# Antibody Fv variants against a metal-sensitive transcriptional regulator

The target is a metal-sensitive transcriptional regulator from the Patescibacteria group.

Target sequence: MKKTHKYQLLINRLNRAEGQVRALRESLEKDSIKDCKEFITQIKAARSALKHTSEQYVLMHIKKCQSLPAKKRDEQISEAIKVLASD

Starting Fv, numbered sequentially along each chain: VH: EVQLVQSGAEVKKPGSSVKVSCKASGGTLNYYEVSWVRQAPGQGLEWMGGIYPEDGDTNYAQKFQGRVTITADESTSTAYMELSSLRSEDTAVYYCARENTGDPDSAFVLASWGQGTLVTVSS VL: NFMLTQPHSVSESPGKTVTISCTRSSGDIYLQNVYWYQQRPGSAPTTVIYRNDKRPSGVPDRFSGSIDSSSNSASLTISGLKTEDEADYYCQSNDFTLDIYVFGGGTKLTVL

Predicted complex (target, then binder):
Amino acid sequence: MKKTHKYQLLINRLNRAEGQVRALRESLEKDSIKDCKEFITQIKAARSALKHTSEQYVLMHIKKCQSLPAKKRDEQISEAIKVLASD
Amino acid sequence: EVQLVQSGAEVKKPGSSVKVSCKASGGTLNYYEVSWVRQAPGQGLEWMGGIYPEDGDTNYAQKFQGRVTITADESTSTAYMELSSLRSEDTAVYYCARENTGDPDSAFVLASWGQGTLVTVSS
Amino acid sequence: NFMLTQPHSVSESPGKTVTISCTRSSGDIYLQNVYWYQQRPGSAPTTVIYRNDKRPSGVPDRFSGSIDSSSNSASLTISGLKTEDEADYYCQSNDFTLDIYVFGGGTKLTVL
Repeated sequence: MKKTHKYQLLINRLNRAEGQVRALRESLEKDSIKDCKEFITQIKAARSALKHTSEQYVLMHIKKCQSLPAKKRDEQISEAIKVLASD
Repeated sequence: EVQLVQSGAEVKKPGSSVKVSCKASGGTLNYYEVSWVRQAPGQGLEWMGGIYPEDGDTNYAQKFQGRVTITADESTSTAYMELSSLRSEDTAVYYCARENTGDPDSAFVLASWGQGTLVTVSS
Repeated sequence: NFMLTQPHSVSESPGKTVTISCTRSSGDIYLQNVYWYQQRPGSAPTTVIYRNDKRPSGVPDRFSGSIDSSSNSASLTISGLKTEDEADYYCQSNDFTLDIYVFGGGTKLTVL
């Protein structure tokens, strides 16, 4: 795959998170989990990877908003931050 | 296929620092995690840390925390690893390696490696 | 943190089969993927197995990977050994919580 997407960083971060989730699913399918605490910890790691991706998306959105008129820019940035903070 | 070309061998005195470069050709580093891995003579591979060049996000192995600094220059598609307070035990070949995360199956694979840079620390 | 332990060396005759183990010290090996690299003298490593048991394009099908939960280990199996398989082999896995890579100590394969 030689073509680079404009969101390639975000796509790559989502691919990493998907890889983490796949490992968890496969471990359940193979009935191979020995340590309940470890499984939950890895669920949390995958959730953190997705949260990090959403933070990066918000930063990209904020940069794109800088070309908008000031009032609309402020509205869009405030909305994006509110969504991110409402975890 | 991306090719990673590293800077040349270096000889350093204890207590100094070294900065190794890793430049992509035939592709880019900018959207991929770039890792630094070292190998002391006759020893195994040791992961030092990594960077996502586009956003500057870094992570380091605990052993190197405080001594290693990994940076990148998006405009030249080049990553750098600087190791400070050098000791004789830091004599090693230092590799850069890039993920190829174009799909989820390739995640966490160090798919492309530089040729390695020998750093010798001696008095 | 966890360690990946490999035998220091293994040897076998051409045409035979060898298995290199990679044992995870803590945490379940199935919860993360295992990757395998071949390194010839003077060269950078190359990938021979990814995601436990997958081969990159160009890697012969005599290379295979597996995971065993009872021993908490991964294995690289090379059948039909050739002299060109003589190299160092490293397993790698990740700690997703710390977002780091961990390599095994490496195994020197000698083909006699």

All structures and binding effects here are computed, not measured.

## 1. Light-chain F96S

If light-chain F96S is tested, it should come out level with the starting design, which remains the template. Serine gives up the ring's contact with target Q20 and only grazes target E38, T41 and Q42. Light-chain L98 moves against Q20, possibly compensating.

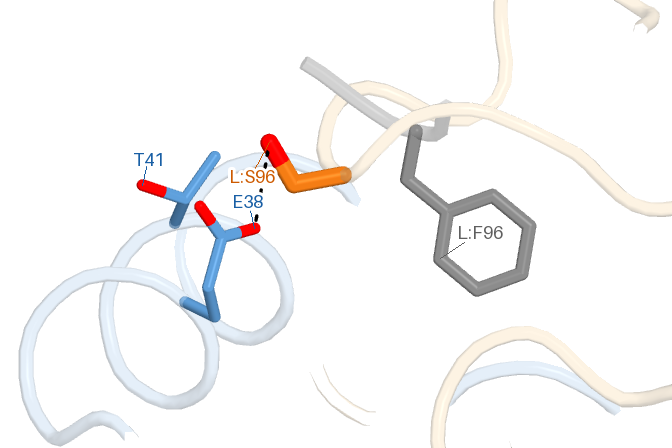
Light-chain F96S, with the old binder laid onto the new pose: old side chain gray, new one orange, target E38 and T41 blue. Here and below, any dashes link polar atoms that lie close in one sampled model; the description keeps to bonds found in a majority of the models.

## 2. Heavy-chain D105E / light-chain Y30L

The thing to know about D105E/Y30L is that it leaves predicted binding alone. Glutamate loses the salt bridge to target R22, and leucine keeps target K30 while releasing S27 and S32. These contacts appear dispensable here, and the template stays.

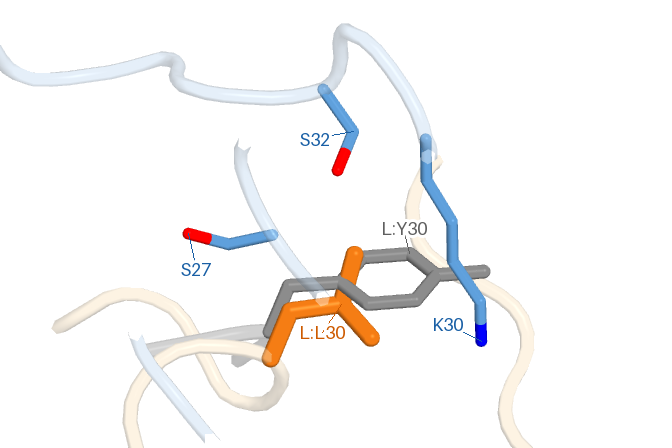
Light-chain Y30L with target S27, K30 and S32.

## 3. Light-chain L31P/Y101A

Under L31P/Y101A, predicted affinity moves downward. In the template, L31 rests against target E38, F39 and Q42, and Y101 hydrogen-bonds to target R16. Alanine cannot make that bond and proline may distort the loop, but the candidate cannot be placed reliably enough to tell.

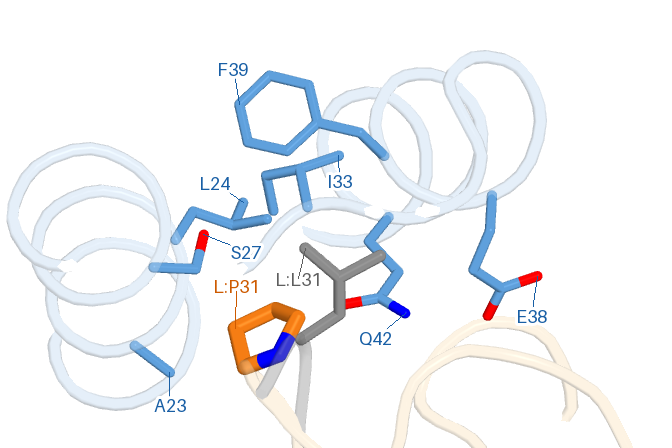
Light-chain L31P with target residues including E38, F39 and Q42.

## 4. Heavy-chain D55Y/G102P

Per the model, D55Y/G102P probably does not alter affinity. Tyrosine keeps target Q56 and trades a salt bridge with target R13 for packing against L9, perhaps an even exchange. Proline, like the glycine it replaces, only brushes the target. Neither is kept.

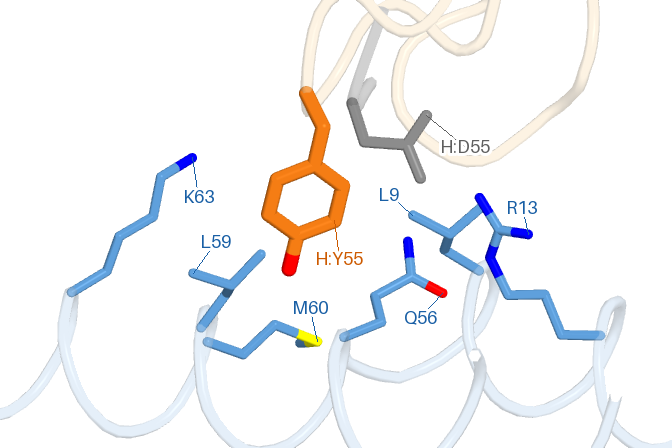
Heavy-chain D55Y with target residues including L9, R13 and Q56.

## 5. Heavy-chain E54D

If E54D is tested, it should tie with the template, which stays. Both acids lie against target L9 from CDR-H2 without forming a salt bridge, so shortening the side chain seems to change little.

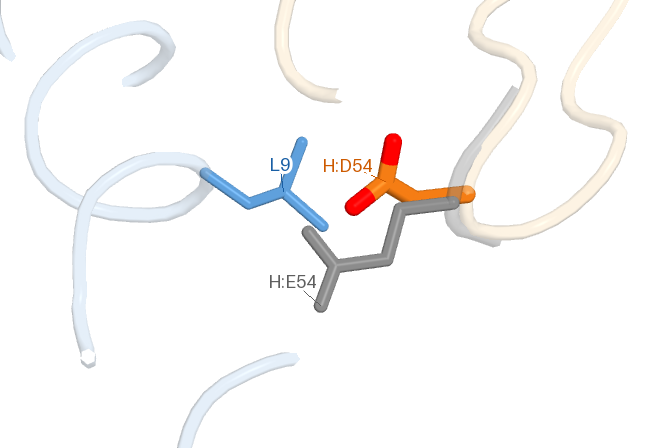
Heavy-chain E54D beside target L9.

## 6. Heavy-chain Y31D/Y52F

The main point about Y31D/Y52F is that it weakens the predicted interaction. The template's Y31 covers target T4, Q8 and L9, a surface that a small, charged aspartate may suit poorly. Phenylalanine lacks the hydroxyl of Y52, which hydrogen-bonds to target R16. The candidate has no dependable pose, and this pairing cannot separate the two effects.

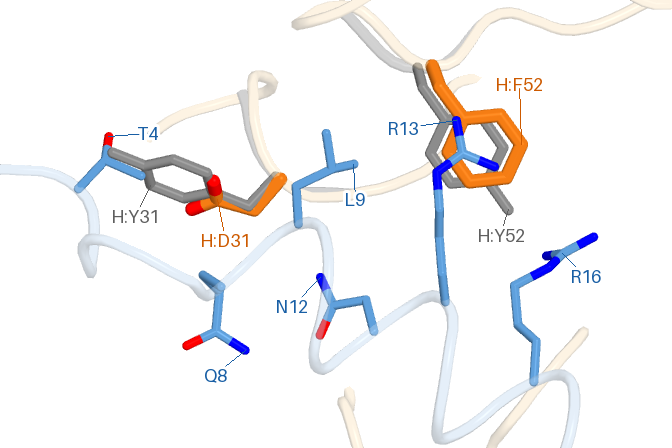
Heavy-chain Y31D/Y52F with target T4, Q8, L9, N12, R13 and R16.

## 7. Heavy-chain E33S / light-chain F96G

Under E33S/F96G, computed affinity does not move, and neither replacement is kept. Serine drops a salt bridge to target R16, and glycine leaves target Q20, where light-chain L98 again steps in. The remaining partners of R16, including heavy-chain E99, may suffice.

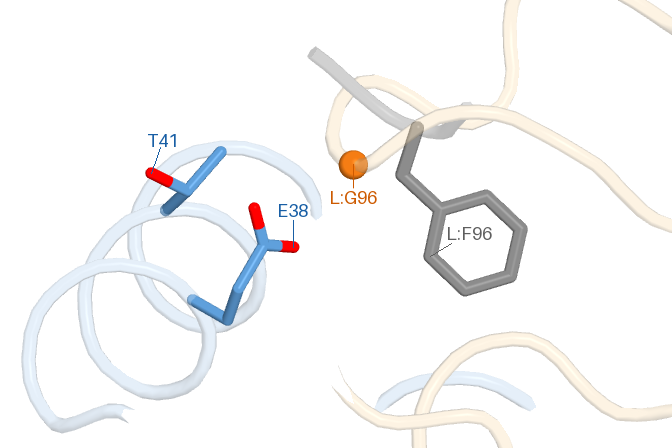
Light-chain F96G near target E38 and T41, with the old binder laid onto the new pose.

## 8. Heavy-chain Y52F/T101S

Per the model, Y52F/T101S probably boosts affinity, and the candidate becomes the template. F52 still lies against target R13 and R16, but loses the L9 contact and the hydrogen bond to R16. In CDR-H3, S101 retains target N12 and N15 and now also meets R16, perhaps because a smaller residue fits closer. Neither replacement can be credited alone, though Y31D now looks the likelier problem in candidate 6.

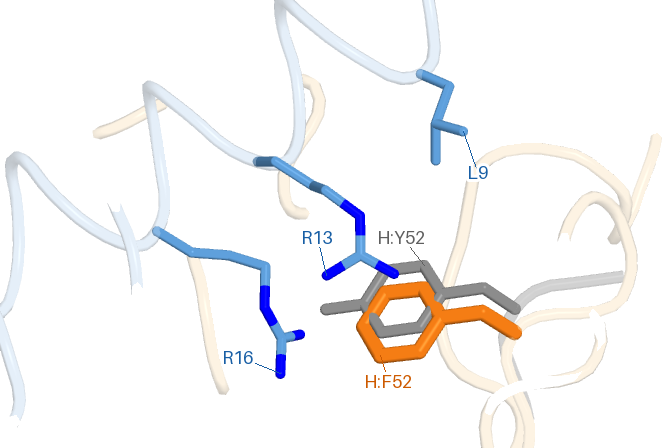
Heavy-chain Y52F with target L9, R13 and R16.

## 9. Heavy-chain S101R / light-chain F96P

If S101R/F96P is tested, it should come out far behind the template. No trustworthy pose emerges. Arginine would put bulk and positive charge where serine meets target R16, while proline removes the ring against target Q20 and may bend CDR-L3.

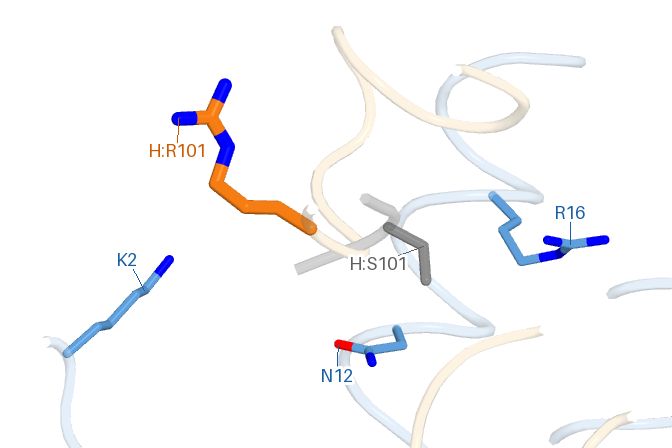
Heavy-chain S101R laid onto the template's pose, with target K2, N12 and R16.

## 10. Heavy-chain A107Q

The thing to know about A107Q is that it greatly weakens the predicted interaction. The alanine, in CDR-H3, sits directly against target R16. The candidate's placement is uncertain, but there is probably no room for a longer, polar side chain.

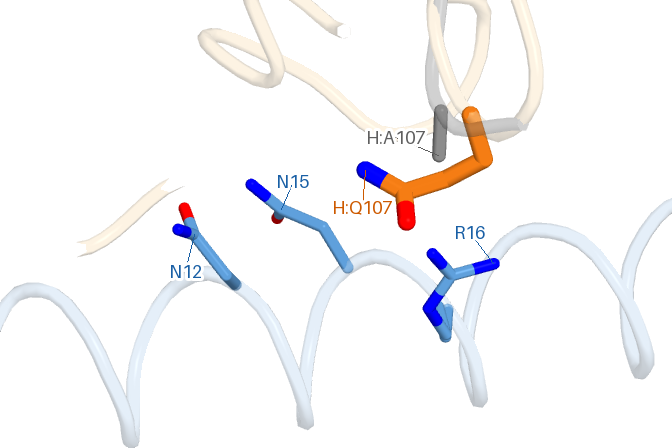
Heavy-chain A107Q with target N12, N15 and R16.

## 11. Heavy-chain E99D / light-chain T97S

Under E99D/T97S, modelled affinity moves upward, and both replacements join the template. The shorter acid keeps its salt bridge to target R16, while serine, like threonine, only skims target T41, Q42 and A45. Elsewhere, the heavy-chain P104 backbone gains a hydrogen bond to target R22, and light-chain R24 pairs with target E38. This suggests a subtle reseating, which either replacement could cause.

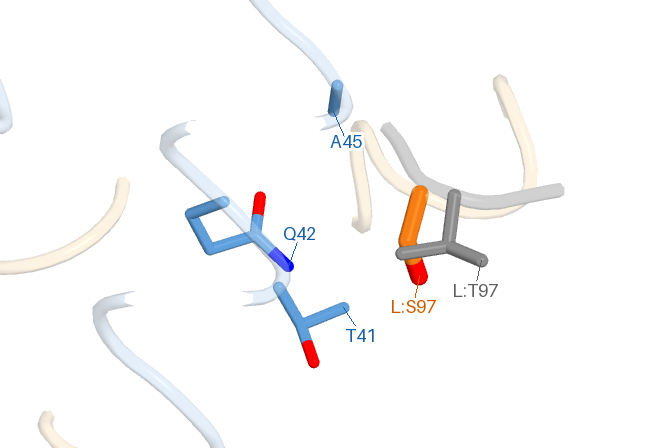
Light-chain T97S with target T41, Q42 and A45.

## 12. Heavy-chain S101H/P104S

Per the model, S101H/P104S probably lowers affinity. Histidine stays against target R16 but loses serine's hydrogen bonds to target N12 and N15. S104 keeps proline's target partners, N15, E18 and R22. Either crowding at position 101 or a more flexible loop could be responsible.

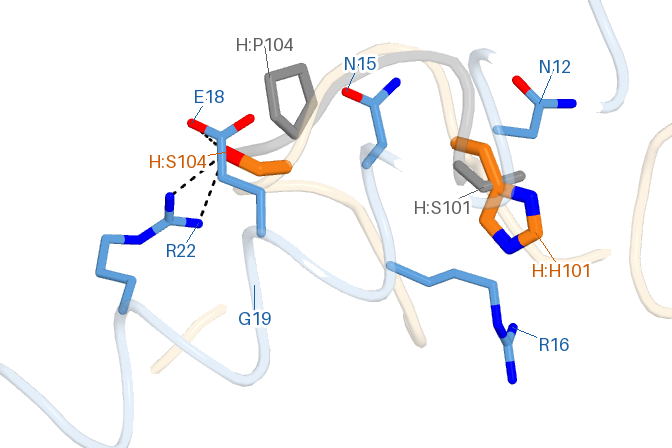
Heavy-chain S101H/P104S with target residues including N12, N15, R16 and R22.

## 13. Light-chain D95H

If D95H is tested, it should trail the template. Aspartate only grazes target Q42, and histidine makes no lasting contact, so direct contacts explain little. Heavy-chain P104 loses target E18, hinting at an indirect effect.

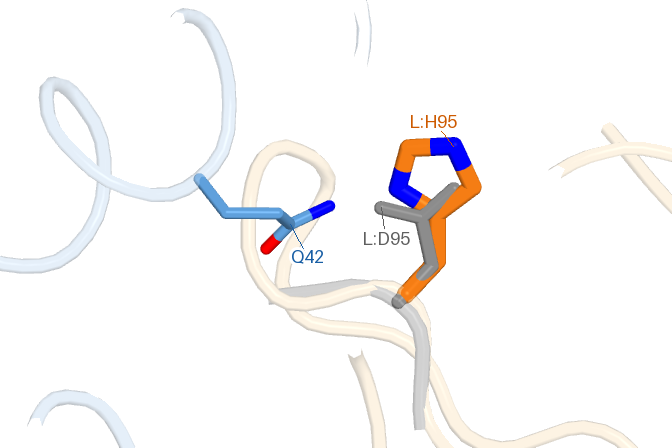
Light-chain D95H near target Q42.

## 14. Heavy-chain E33Q / light-chain D95H

The main point about E33Q/D95H is that it leaves predicted binding unchanged, so the template stays. Glutamine turns the salt bridge with target R16 into a hydrogen bond, and H95 again finds no stable partner. A new hydrogen bond from heavy-chain S101 to R16 may help offset the cost of D95H.

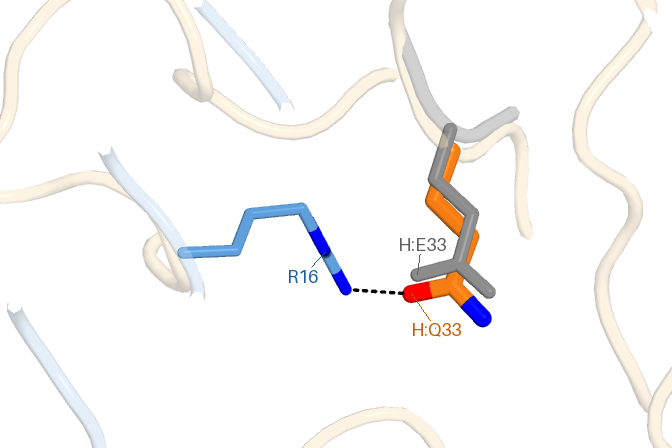
Heavy-chain E33Q beside target R16.

## 15. Heavy-chain E54D/D99Y

Under E54D/D99Y, predicted affinity falls sharply. D54 still touches target L9, but tyrosine forfeits the salt bridge to target R16 and gains no steady contact. Heavy-chain S101 also parts from R16. Since E54D alone is neutral in candidate 5, D99Y is the likely cause.

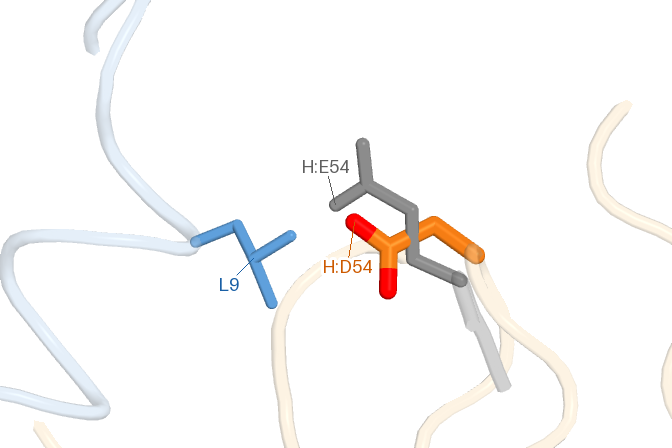
Heavy-chain E54D with target L9.

## 16. Heavy-chain E54A

Per the model, E54A probably raises affinity, and it enters the template. Alanine keeps the contact with target L9, and a methyl group plausibly suits that nonpolar neighbour better than either acid. Heavy-chain D55 gains a hydrogen bond to target H52 and light-chain D99 regains a salt bridge to target R16, although light-chain R24 and Q32 lose their bonds to target E38 and Q42.

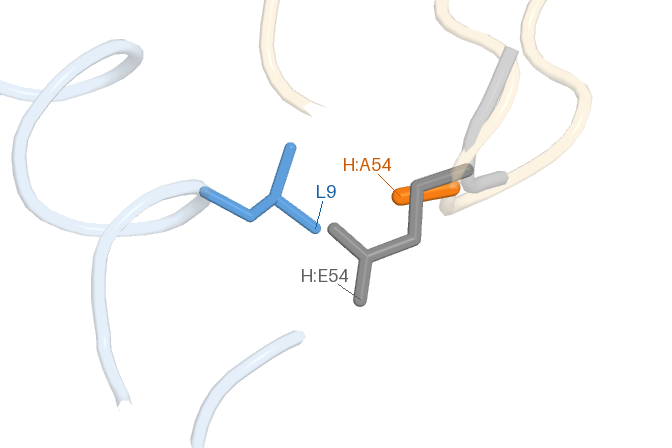
Heavy-chain E54A beside target L9.

## 17. Light-chain D28R/F96H

If D28R/F96H is tested, it should come out level with the template, which is retained. Arginine loses aspartate's hydrogen bond to the target K34 backbone and brings like charges together, but new contacts with target E38 may balance this. Histidine rests on target Q20 as phenylalanine does.

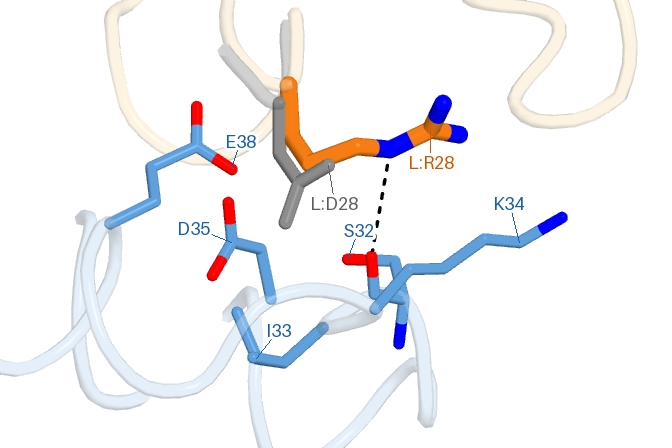
Light-chain D28R with target S32, I33, K34, D35 and E38.

## Final design and what the predictions favor

The best design is candidate 16, which carries heavy-chain Y52F/E54A/E99D/T101S and light-chain T97S. It is predicted to bind far better than the start, with moderate confidence in the modelled interface.

Final sequence: VH: EVQLVQSGAEVKKPGSSVKVSCKASGGTLNYYEVSWVRQAPGQGLEWMGGIFPADGDTNYAQKFQGRVTITADESTSTAYMELSSLRSEDTAVYYCARDNSGDPDSAFVLASWGQGTLVTVSS VL: NFMLTQPHSVSESPGKTVTISCTRSSGDIYLQNVYWYQQRPGSAPTTVIYRNDKRPSGVPDRFSGSIDSSSNSASLTISGLKTEDEADYYCQSNDFSLDIYVFGGGTKLTVL

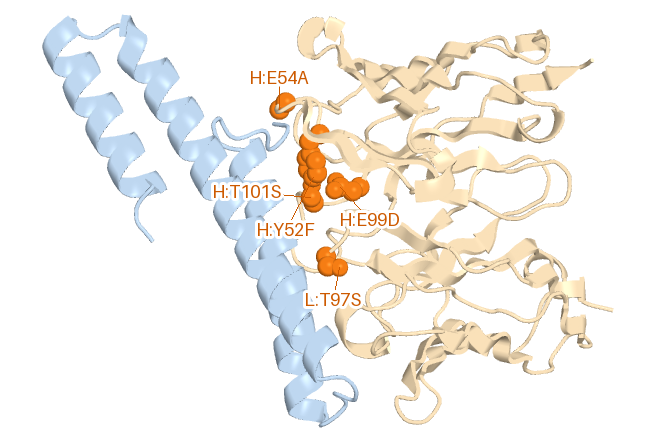
The final complex, with the target pale blue, the binder pale orange and side chains that differ from the start as orange spheres.

The interface centres on target R16. Around it, the predictions favor an acid at heavy-chain 99 and small residues at heavy-chain 101 and 107, alongside the rings of heavy-chain F52 and F108. Near target L9, they favor alanine over an acid at heavy-chain 54, and probably retaining heavy-chain Y31.

Heavy-chain E33, D55 and D105 add salt bridges to target R16, R13 and R22, but each can be replaced in the combinations tried, as can light-chain D28, Y30 and F96.

The predictions argue against bulk at heavy-chain 99, 101 or 107, and against light-chain D95H on its own. Proline at light-chain 31 or 96 and the loss of light-chain Y101 or heavy-chain P104 also look risky, though that evidence comes only from paired replacements.